# Substitutions in an antibody Fv against a glycoside hydrolase family 13 domain protein

The target is a glycoside hydrolase family 13 domain protein from Verrucomicrobiota: MAKQTEIPKKQAFRFTDPSAQSVQLVGDFTEWQKQAIPMHKGTGGVWTASVDLKPGMHHYLFIVDGEWCDDPECTLRVPNAYGGQNMVRKVV

The starting Fv, with heavy (HC) and light (LC) chains each numbered sequentially: VH: QVQLQQSAAELARPGASVKMSCKASGYTFRSSLAHWIKQRPGQGLEWIGYIDLISGLTEYNQKFRDKTTLTADKSSSTAYMQLSSLTSEDSAVYYCARPYSRPSPFAYWGQGTLVTVSA VL: QAVVTQESALTTSPGETVTLTCRSSTGAVTEGNFANWVQEKPDHLFTGLIGGMNKRAPGVPARFSGSLIGDKAALTITGAQTEDEAIYFCALGYNSQLVFGGGTKLTVL

Backbone model:
């Protein structure tokens, strides 16, 4: 009934770390690390990526130099089964 | 260089409450969790719970849910723990610990806050 | 509630390889329990060694490694040094709960 409302929308992600050598975006939409999305380092050490995501709630994290990390700018979070919380991007 | 500075030792009477703090510096945010751990003299470690300094969400070990209240001030990177209705069983050293990364919850430790409860 | 069990004490000598274990009362330890290893030295000096079963924390010497051995989590010290004399705690995750073992006192003679 609501299938026409699931058109993907471009979502920008960013992570600031001037010292990092690699940052990847991972989430339920990438099958976590299986299809991790490499981010691109810009001015001031701001890493970015853009992803088309359909409306809904998407769980994600970053992998920074091989280590799984929170998004410090994300306030919407949910507990996970690994002693921490997943970041949530709400796409409307 | 990561440093977790905990507040000074507390001497309290039964039935009172104490509130202690844990301030992080030199910490690049890989995770915003702060964990609290109890060690009584001659005993092992007990995980009390955590708070996420960004979201304010908490998880408690059920044993401590009625004993402890975790709060935080993210602007100062400080976590707080209040112990209520103190008894002699609460005499212990209390540690804060913070993760290096998501799977490593106990990478960095504070120096501990000694709580002594005596009548 | 889960109980996490460690050897109470072990003795080794400088240069030897020693393995500390961490057992769960609920069954075999898996990677989903994301074992953590923590070192306590005198005067309550705590340092995280291993997280996520096998990941060394920054600055931890390469002689420390974490793994699964059979149905237990394990901390192996390859080429123990006298400074490794300490108490070692493991912690296992069970969904959103974390449980410490009783600790192993390692003596290096």

All structures and binding changes here are computational predictions, and none has been checked by measurement.

## Design 1: LC F34E

As a result of LC F34E, predicted affinity falls below that of the starting design. The phenylalanine rests against target Y82 and G83, whereas the glutamate variant cannot be placed reliably. A charged carboxylate is probably a poor partner for an aromatic ring and a glycine.

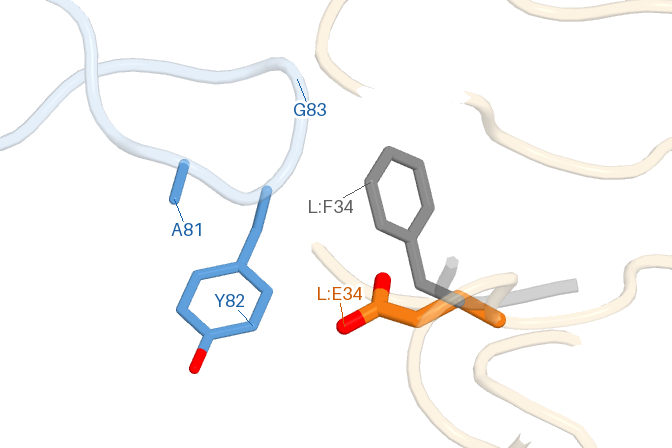
LC F34E near target Y82 and G83, with the old side chain gray, the new one orange and target residues blue. Dashes in these pictures mark polar contacts in a single prediction; only those that persist from model to model count as bonds in the text.

## Design 2: HC L33I

The predicted call on HC L33I is that it greatly enhances binding. Both side chains sit against target G84, but with isoleucine, HC H35 and HC Y50 also pack against target G83, and HC H35 hydrogen-bonds to its backbone. Moving the branch closer to the main chain may let these neighbours settle around the glycine loop. This becomes the running best.

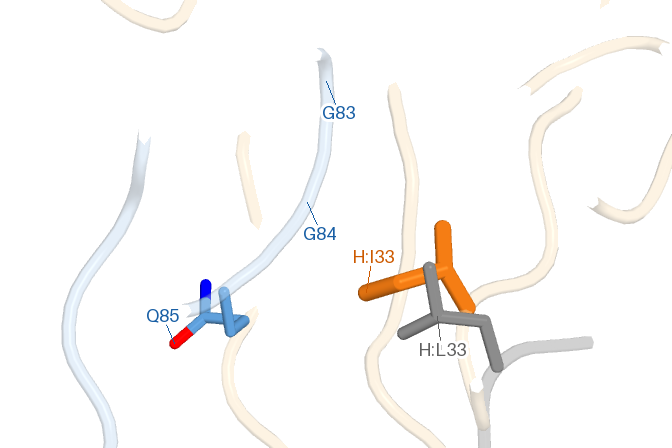
HC L33I beside target G83, G84 and Q85.

## Design 3: HC E59V and LC N95S

HC E59V with LC N95S renders the modelled binder far less potent. HC 59 still touches target P79, and the serine adds a backbone hydrogen bond to target A81. However, the pose shifts, and HC R30 and HC S32 lose their backbone bonds to target D70. The gains along one edge apparently cannot pay for losses along the other.

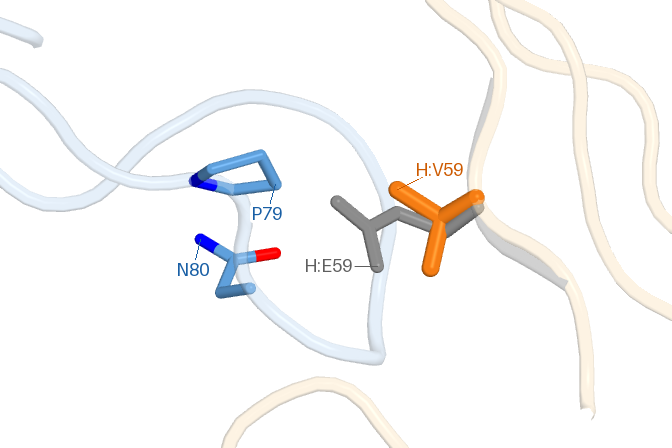
HC E59V near target P79 and N80, with the old binder laid onto the new pose.

## Design 4: HC S31E and HC S55G

With HC S31E and HC S55G, predicted affinity is severely compromised. HC S31 only grazes target D70, and glutamate brings a like charge close to it. Glycine gives up the serine's packing against target R77, while HC Y50 loses its bond to target Q85. Repulsion and lost packing could both contribute.

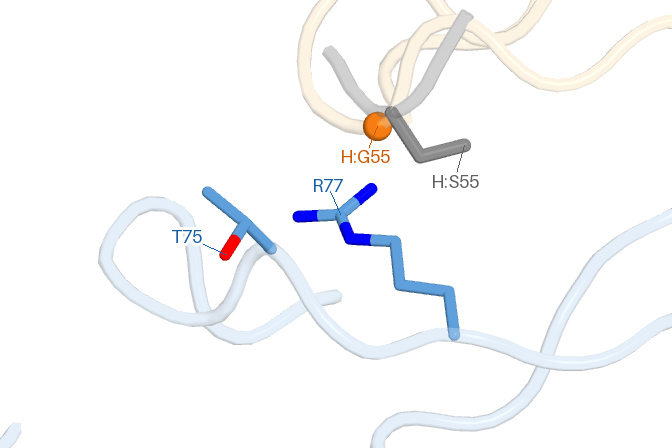
HC S55G beside target T75 and R77.

## Design 5: HC R30H, HC Y50S and HC D52Y

As a result of HC R30H, HC Y50S and HC D52Y, much of the predicted affinity is lost. In the running best, HC R30 contacts target C69 and D70, HC Y50 covers target G83 through Q85, and HC D52 forms a salt bridge with target R77. The variant has no dependable pose, plausibly because both the aromatic cover and the charge pair are removed.

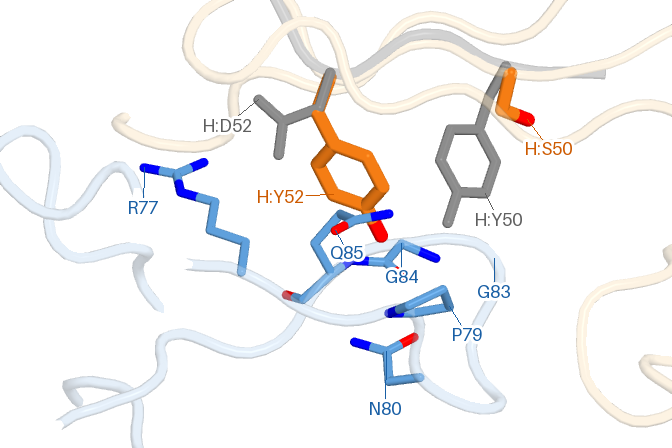
HC D52Y and HC Y50S near target R77, G83 and Q85, with the variant laid onto the earlier pose.

## Design 6: HC I54W and HC S101I

For HC I54W and HC S101I, the prediction is sharply reduced binding. HC I54 lies against target R77, and HC S101 skims target E67 and W68. Both replacements are bulkier and may not fit, although the modelled placement is too uncertain to show a clash.

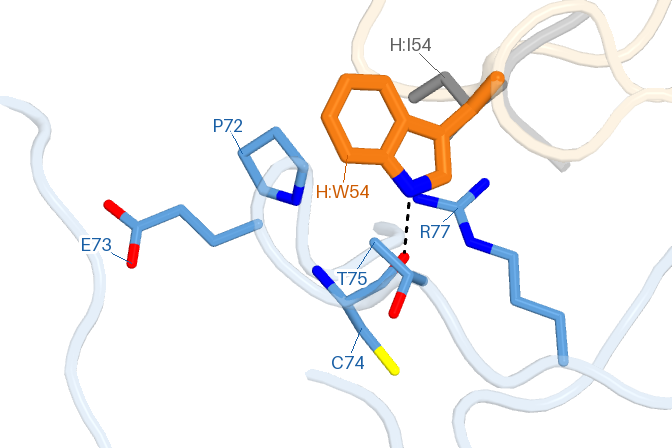
HC I54W near target P72, T75 and R77.

## Design 7: HC S31R

HC S31R renders the binder much less potent in the prediction. A glancing contact with target D70 gives way to one with target C69, and no salt bridge appears. Elsewhere, HC Y50 loses its bond to target Q85, and HC S55 its packing against target R77. A nearby acid does not guarantee that arginine helps, and the long side chain may disturb the fit.

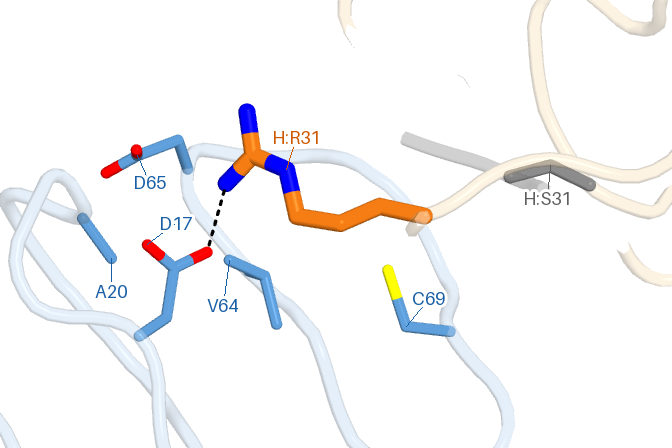
HC S31R near target V64, D65 and C69, with the old binder laid onto the new pose.

## Design 8: HC S31T, HC R102N and LC M53T

Computed affinity for HC S31T, HC R102N and LC M53T is heavily compromised. Locally, HC T31 gains a hydrogen bond to target D70. HC R102 had packed against target L61, W68 and Y82, and the asparagine hydrogen-bonds to target W68, N80 and Q85. LC 53 makes no lasting contact either way. Meanwhile, HC H35 and HC Y50 lose their hold on target G83, which may outweigh the new bonds.

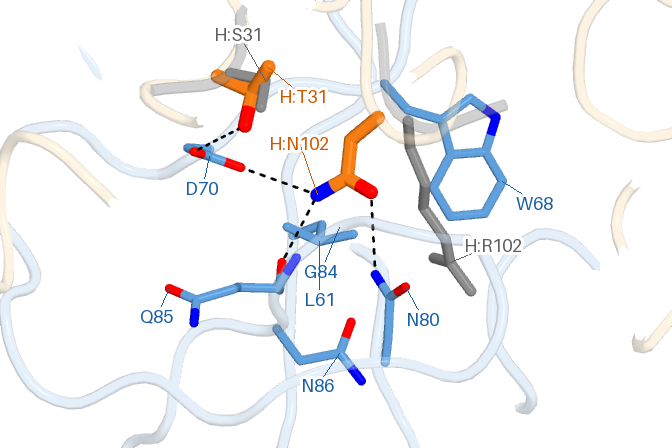
HC R102N and HC S31T among target W68, D70, N80 and Q85.

## Design 9: HC R102W and LC S96Q

As a result of HC R102W and LC S96Q, expected affinity drops steeply. Tryptophan keeps the arginine's contacts with target W68 and Y82 but not L61, while glutamine leans more fully on target P79. HC H35 stops packing against target G83, and HC L57 against target R77. The added bulk may unseat these neighbours.

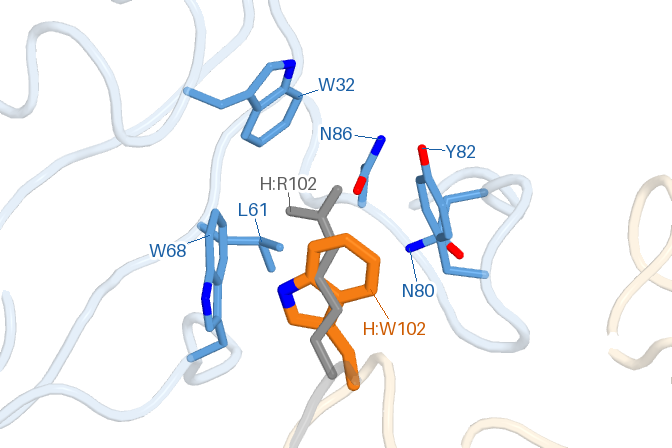
HC R102W near target L61, W68 and Y82.

## Design 10: HC Y50Q and HC Y100R

The predicted call on HC Y50Q and HC Y100R is much weaker binding. HC Y50 both packs and hydrogen-bonds at target G84 and Q85, and HC Y100 rests on target E67. Arginine could in principle pair with that glutamate, but no convincing pose emerges. One or both rings probably supply shape that flexible polar chains lack.

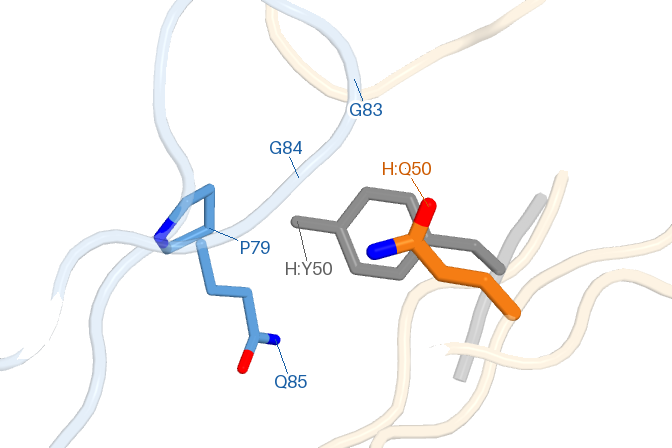
HC Y50Q beside target G83, G84 and Q85.

## Design 11: HC S55N, HC L57N and HC R102N

Together, HC S55N, HC L57N and HC R102N render the modelled binder more potent. HC 55 and HC 57 trade packing against target R77 for hydrogen bonds: HC N55 to the backbone of target T75, and HC N57 to the backbone of target R77 and to Q85. HC N102 retains packing against target L61 and W68, and bonds to target W68, D70 and N80.

Short amides both donate and accept hydrogen bonds, which suits exposed backbone. HC R102N also appears in design 8, so its company seems to matter, and here the target G83 contacts survive. All three substitutions join HC L33I in the running best, with no way to divide the credit.

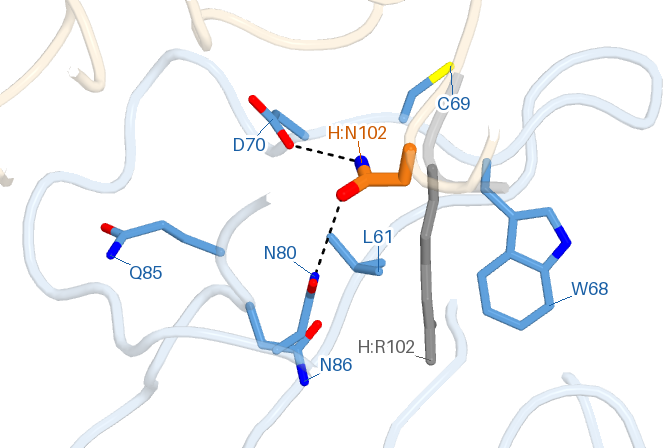
HC R102N among target L61, W68, D70 and N80.

## Design 12: HC I33V and HC I54K

With HC I33V and HC I54K, predicted affinity is badly compromised. The smaller valine touches target G83 instead of G84. Lysine abandons the isoleucine's packing against target T75 and R77, perhaps repelled by the arginine. The pose shifts, breaking the bonds from HC R30 and HC S32 to target D70.

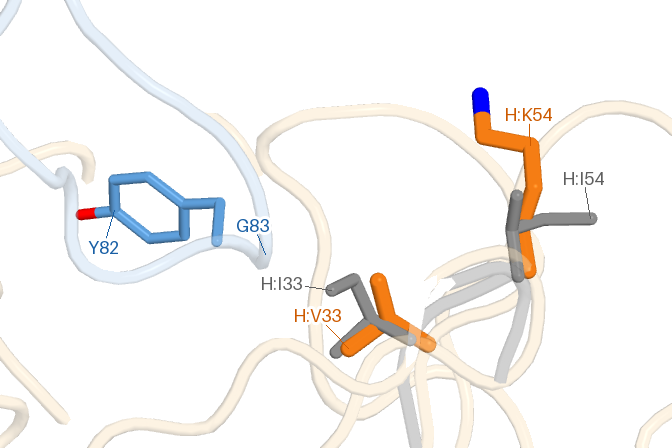
HC I33V and HC I54K with target Y82 and G83, the old binder laid onto the new pose.

## Design 13: HC S32P, HC I33L and HC N57L

As a result of HC S32P, HC I33L and HC N57L, computed affinity falls a long way. Proline lacks serine's hydroxyl and backbone NH, and the bonds to target D70 and R77 vanish. HC L33 still meets target G84, but HC L57 only brushes target Q85, and HC Y50 loses its bonds to both. Losing this hydrogen-bond network is a likely cause.

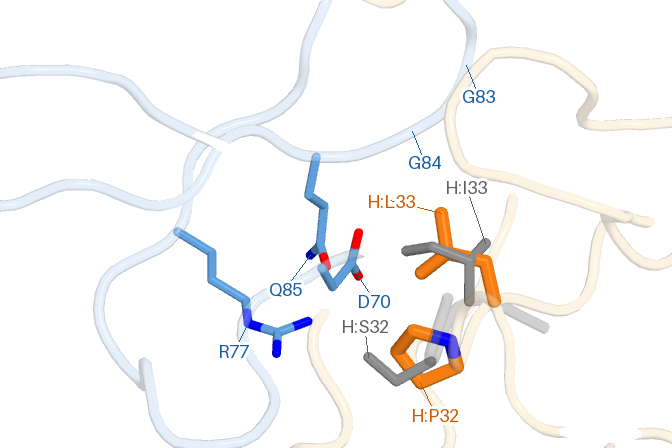
HC I33L and HC S32P near target D70, R77, G84 and Q85.

## Design 14: HC R30M, LC N95Y and LC S96Y

For HC R30M, LC N95Y and LC S96Y, the prediction is little change in binding. Methionine preserves the packing against target E67 and C69 and the backbone bond to target D70, suggesting that this contact needs no positive charge. LC Y95 stays peripheral, and LC Y96 sits more closely against target P79 and N80. Other contacts come and go, and the running best stands.

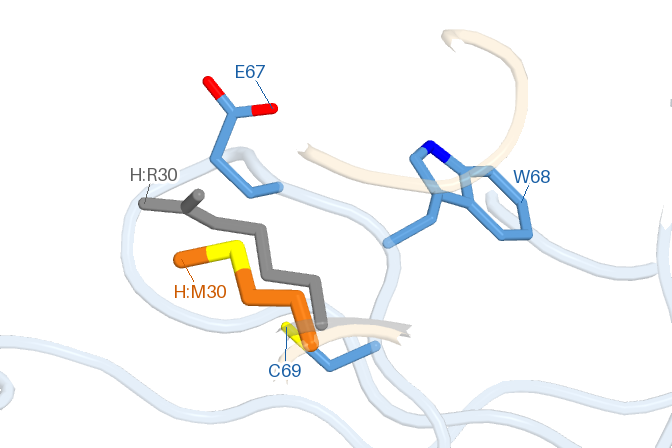
HC R30M beside target E67, W68 and C69.

## Design 15: LC F34A and LC K55R

LC F34A with LC K55R renders the binder more potent in the prediction. Alanine still touches target Y82, so the ring appears dispensable here, and the trouble in design 1 may have been charge. Arginine keeps the lysine's salt bridge to target E67 and adds a hydrogen bond to the backbone of target G66, as its broad guanidinium group allows. Neither is tested alone, and both enter the running best.

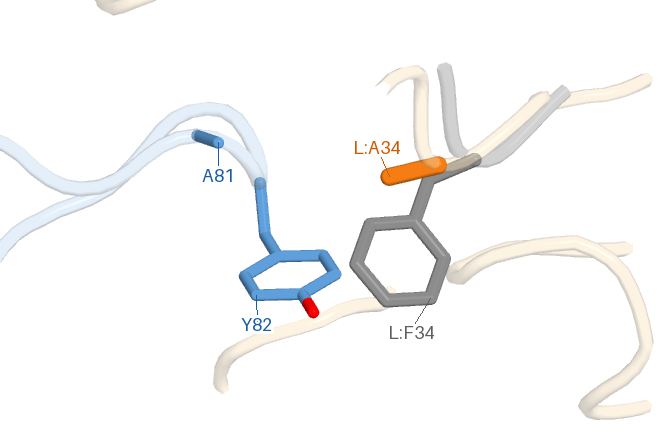
LC F34A beside target A81 and Y82.

## Design 16: HC I33R and HC D52N

Expected affinity for HC I33R and HC D52N is greatly compromised. A long cation replaces the isoleucine against target G84, and the acid paired with target R77 becomes neutral. No trustworthy pose results, so crowding and unbalanced positive charge remain inferences.

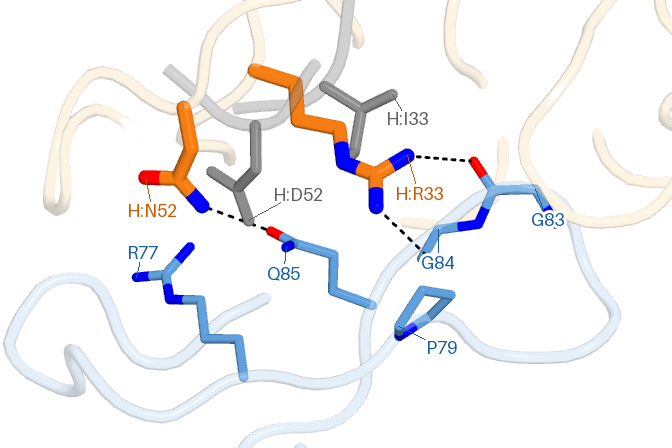
HC I33R and HC D52N near target R77, G84 and Q85.

## The final design: HC L33I, S55N, L57N and R102N with LC F34A and K55R

Design 15 is the overall best, with a confidently modelled interface and far better predicted binding than the start: VH: QVQLQQSAAELARPGASVKMSCKASGYTFRSSIAHWIKQRPGQGLEWIGYIDLINGNTEYNQKFRDKTTLTADKSSSTAYMQLSSLTSEDSAVYYCARPYSNPSPFAYWGQGTLVTVSA VL: QAVVTQESALTTSPGETVTLTCRSSTGAVTEGNAANWVQEKPDHLFTGLIGGMNRRAPGVPARFSGSLIGDKAALTITGAQTEDEAIYFCALGYNSQLVFGGGTKLTVL

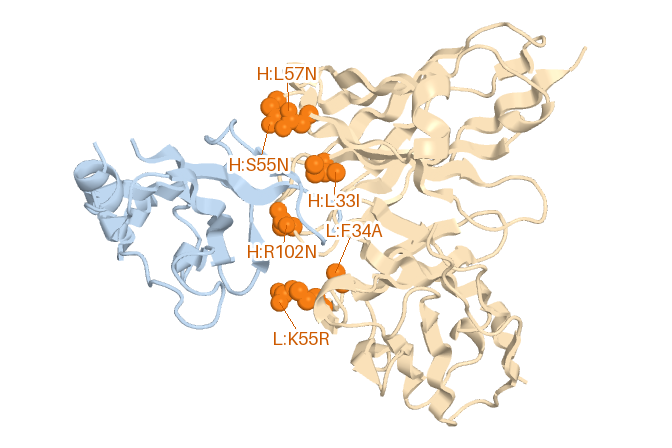
The whole final complex, with the target pale blue, the binder pale orange and side chains that differ from the start as orange spheres.

## What this target wants from a binder

The predictions favor a close fit around target G83 through Q85, supplied by HC I33, HC H35 and the ring of HC Y50. Isoleucine at HC 33 is the only gain traced to a single substitution. Around target R77, they favor an acid at HC 52, a moderately sized hydrophobic residue at HC 54 and serine at HC 32, which joins the backbone of HC 30 in holding target D70.

Asparagines at HC 55, 57 and 102 are favored as a set, bonding to exposed backbone and polar side chains. So is the pairing of alanine at LC 34, against target Y82, with arginine at LC 55, beside target G66 and E67.

The predictions argue against glutamate at LC 34 and arginine at HC 31. With less certainty, since these changes come in groups, they also disfavor an acid next to target D70, proline at HC 32, positive charge at HC 33 or 54, tryptophan at HC 54 or 102, and replacing HC Y50. New contacts do not appear to compensate for loosening the hold on target D70 or the glycine loop.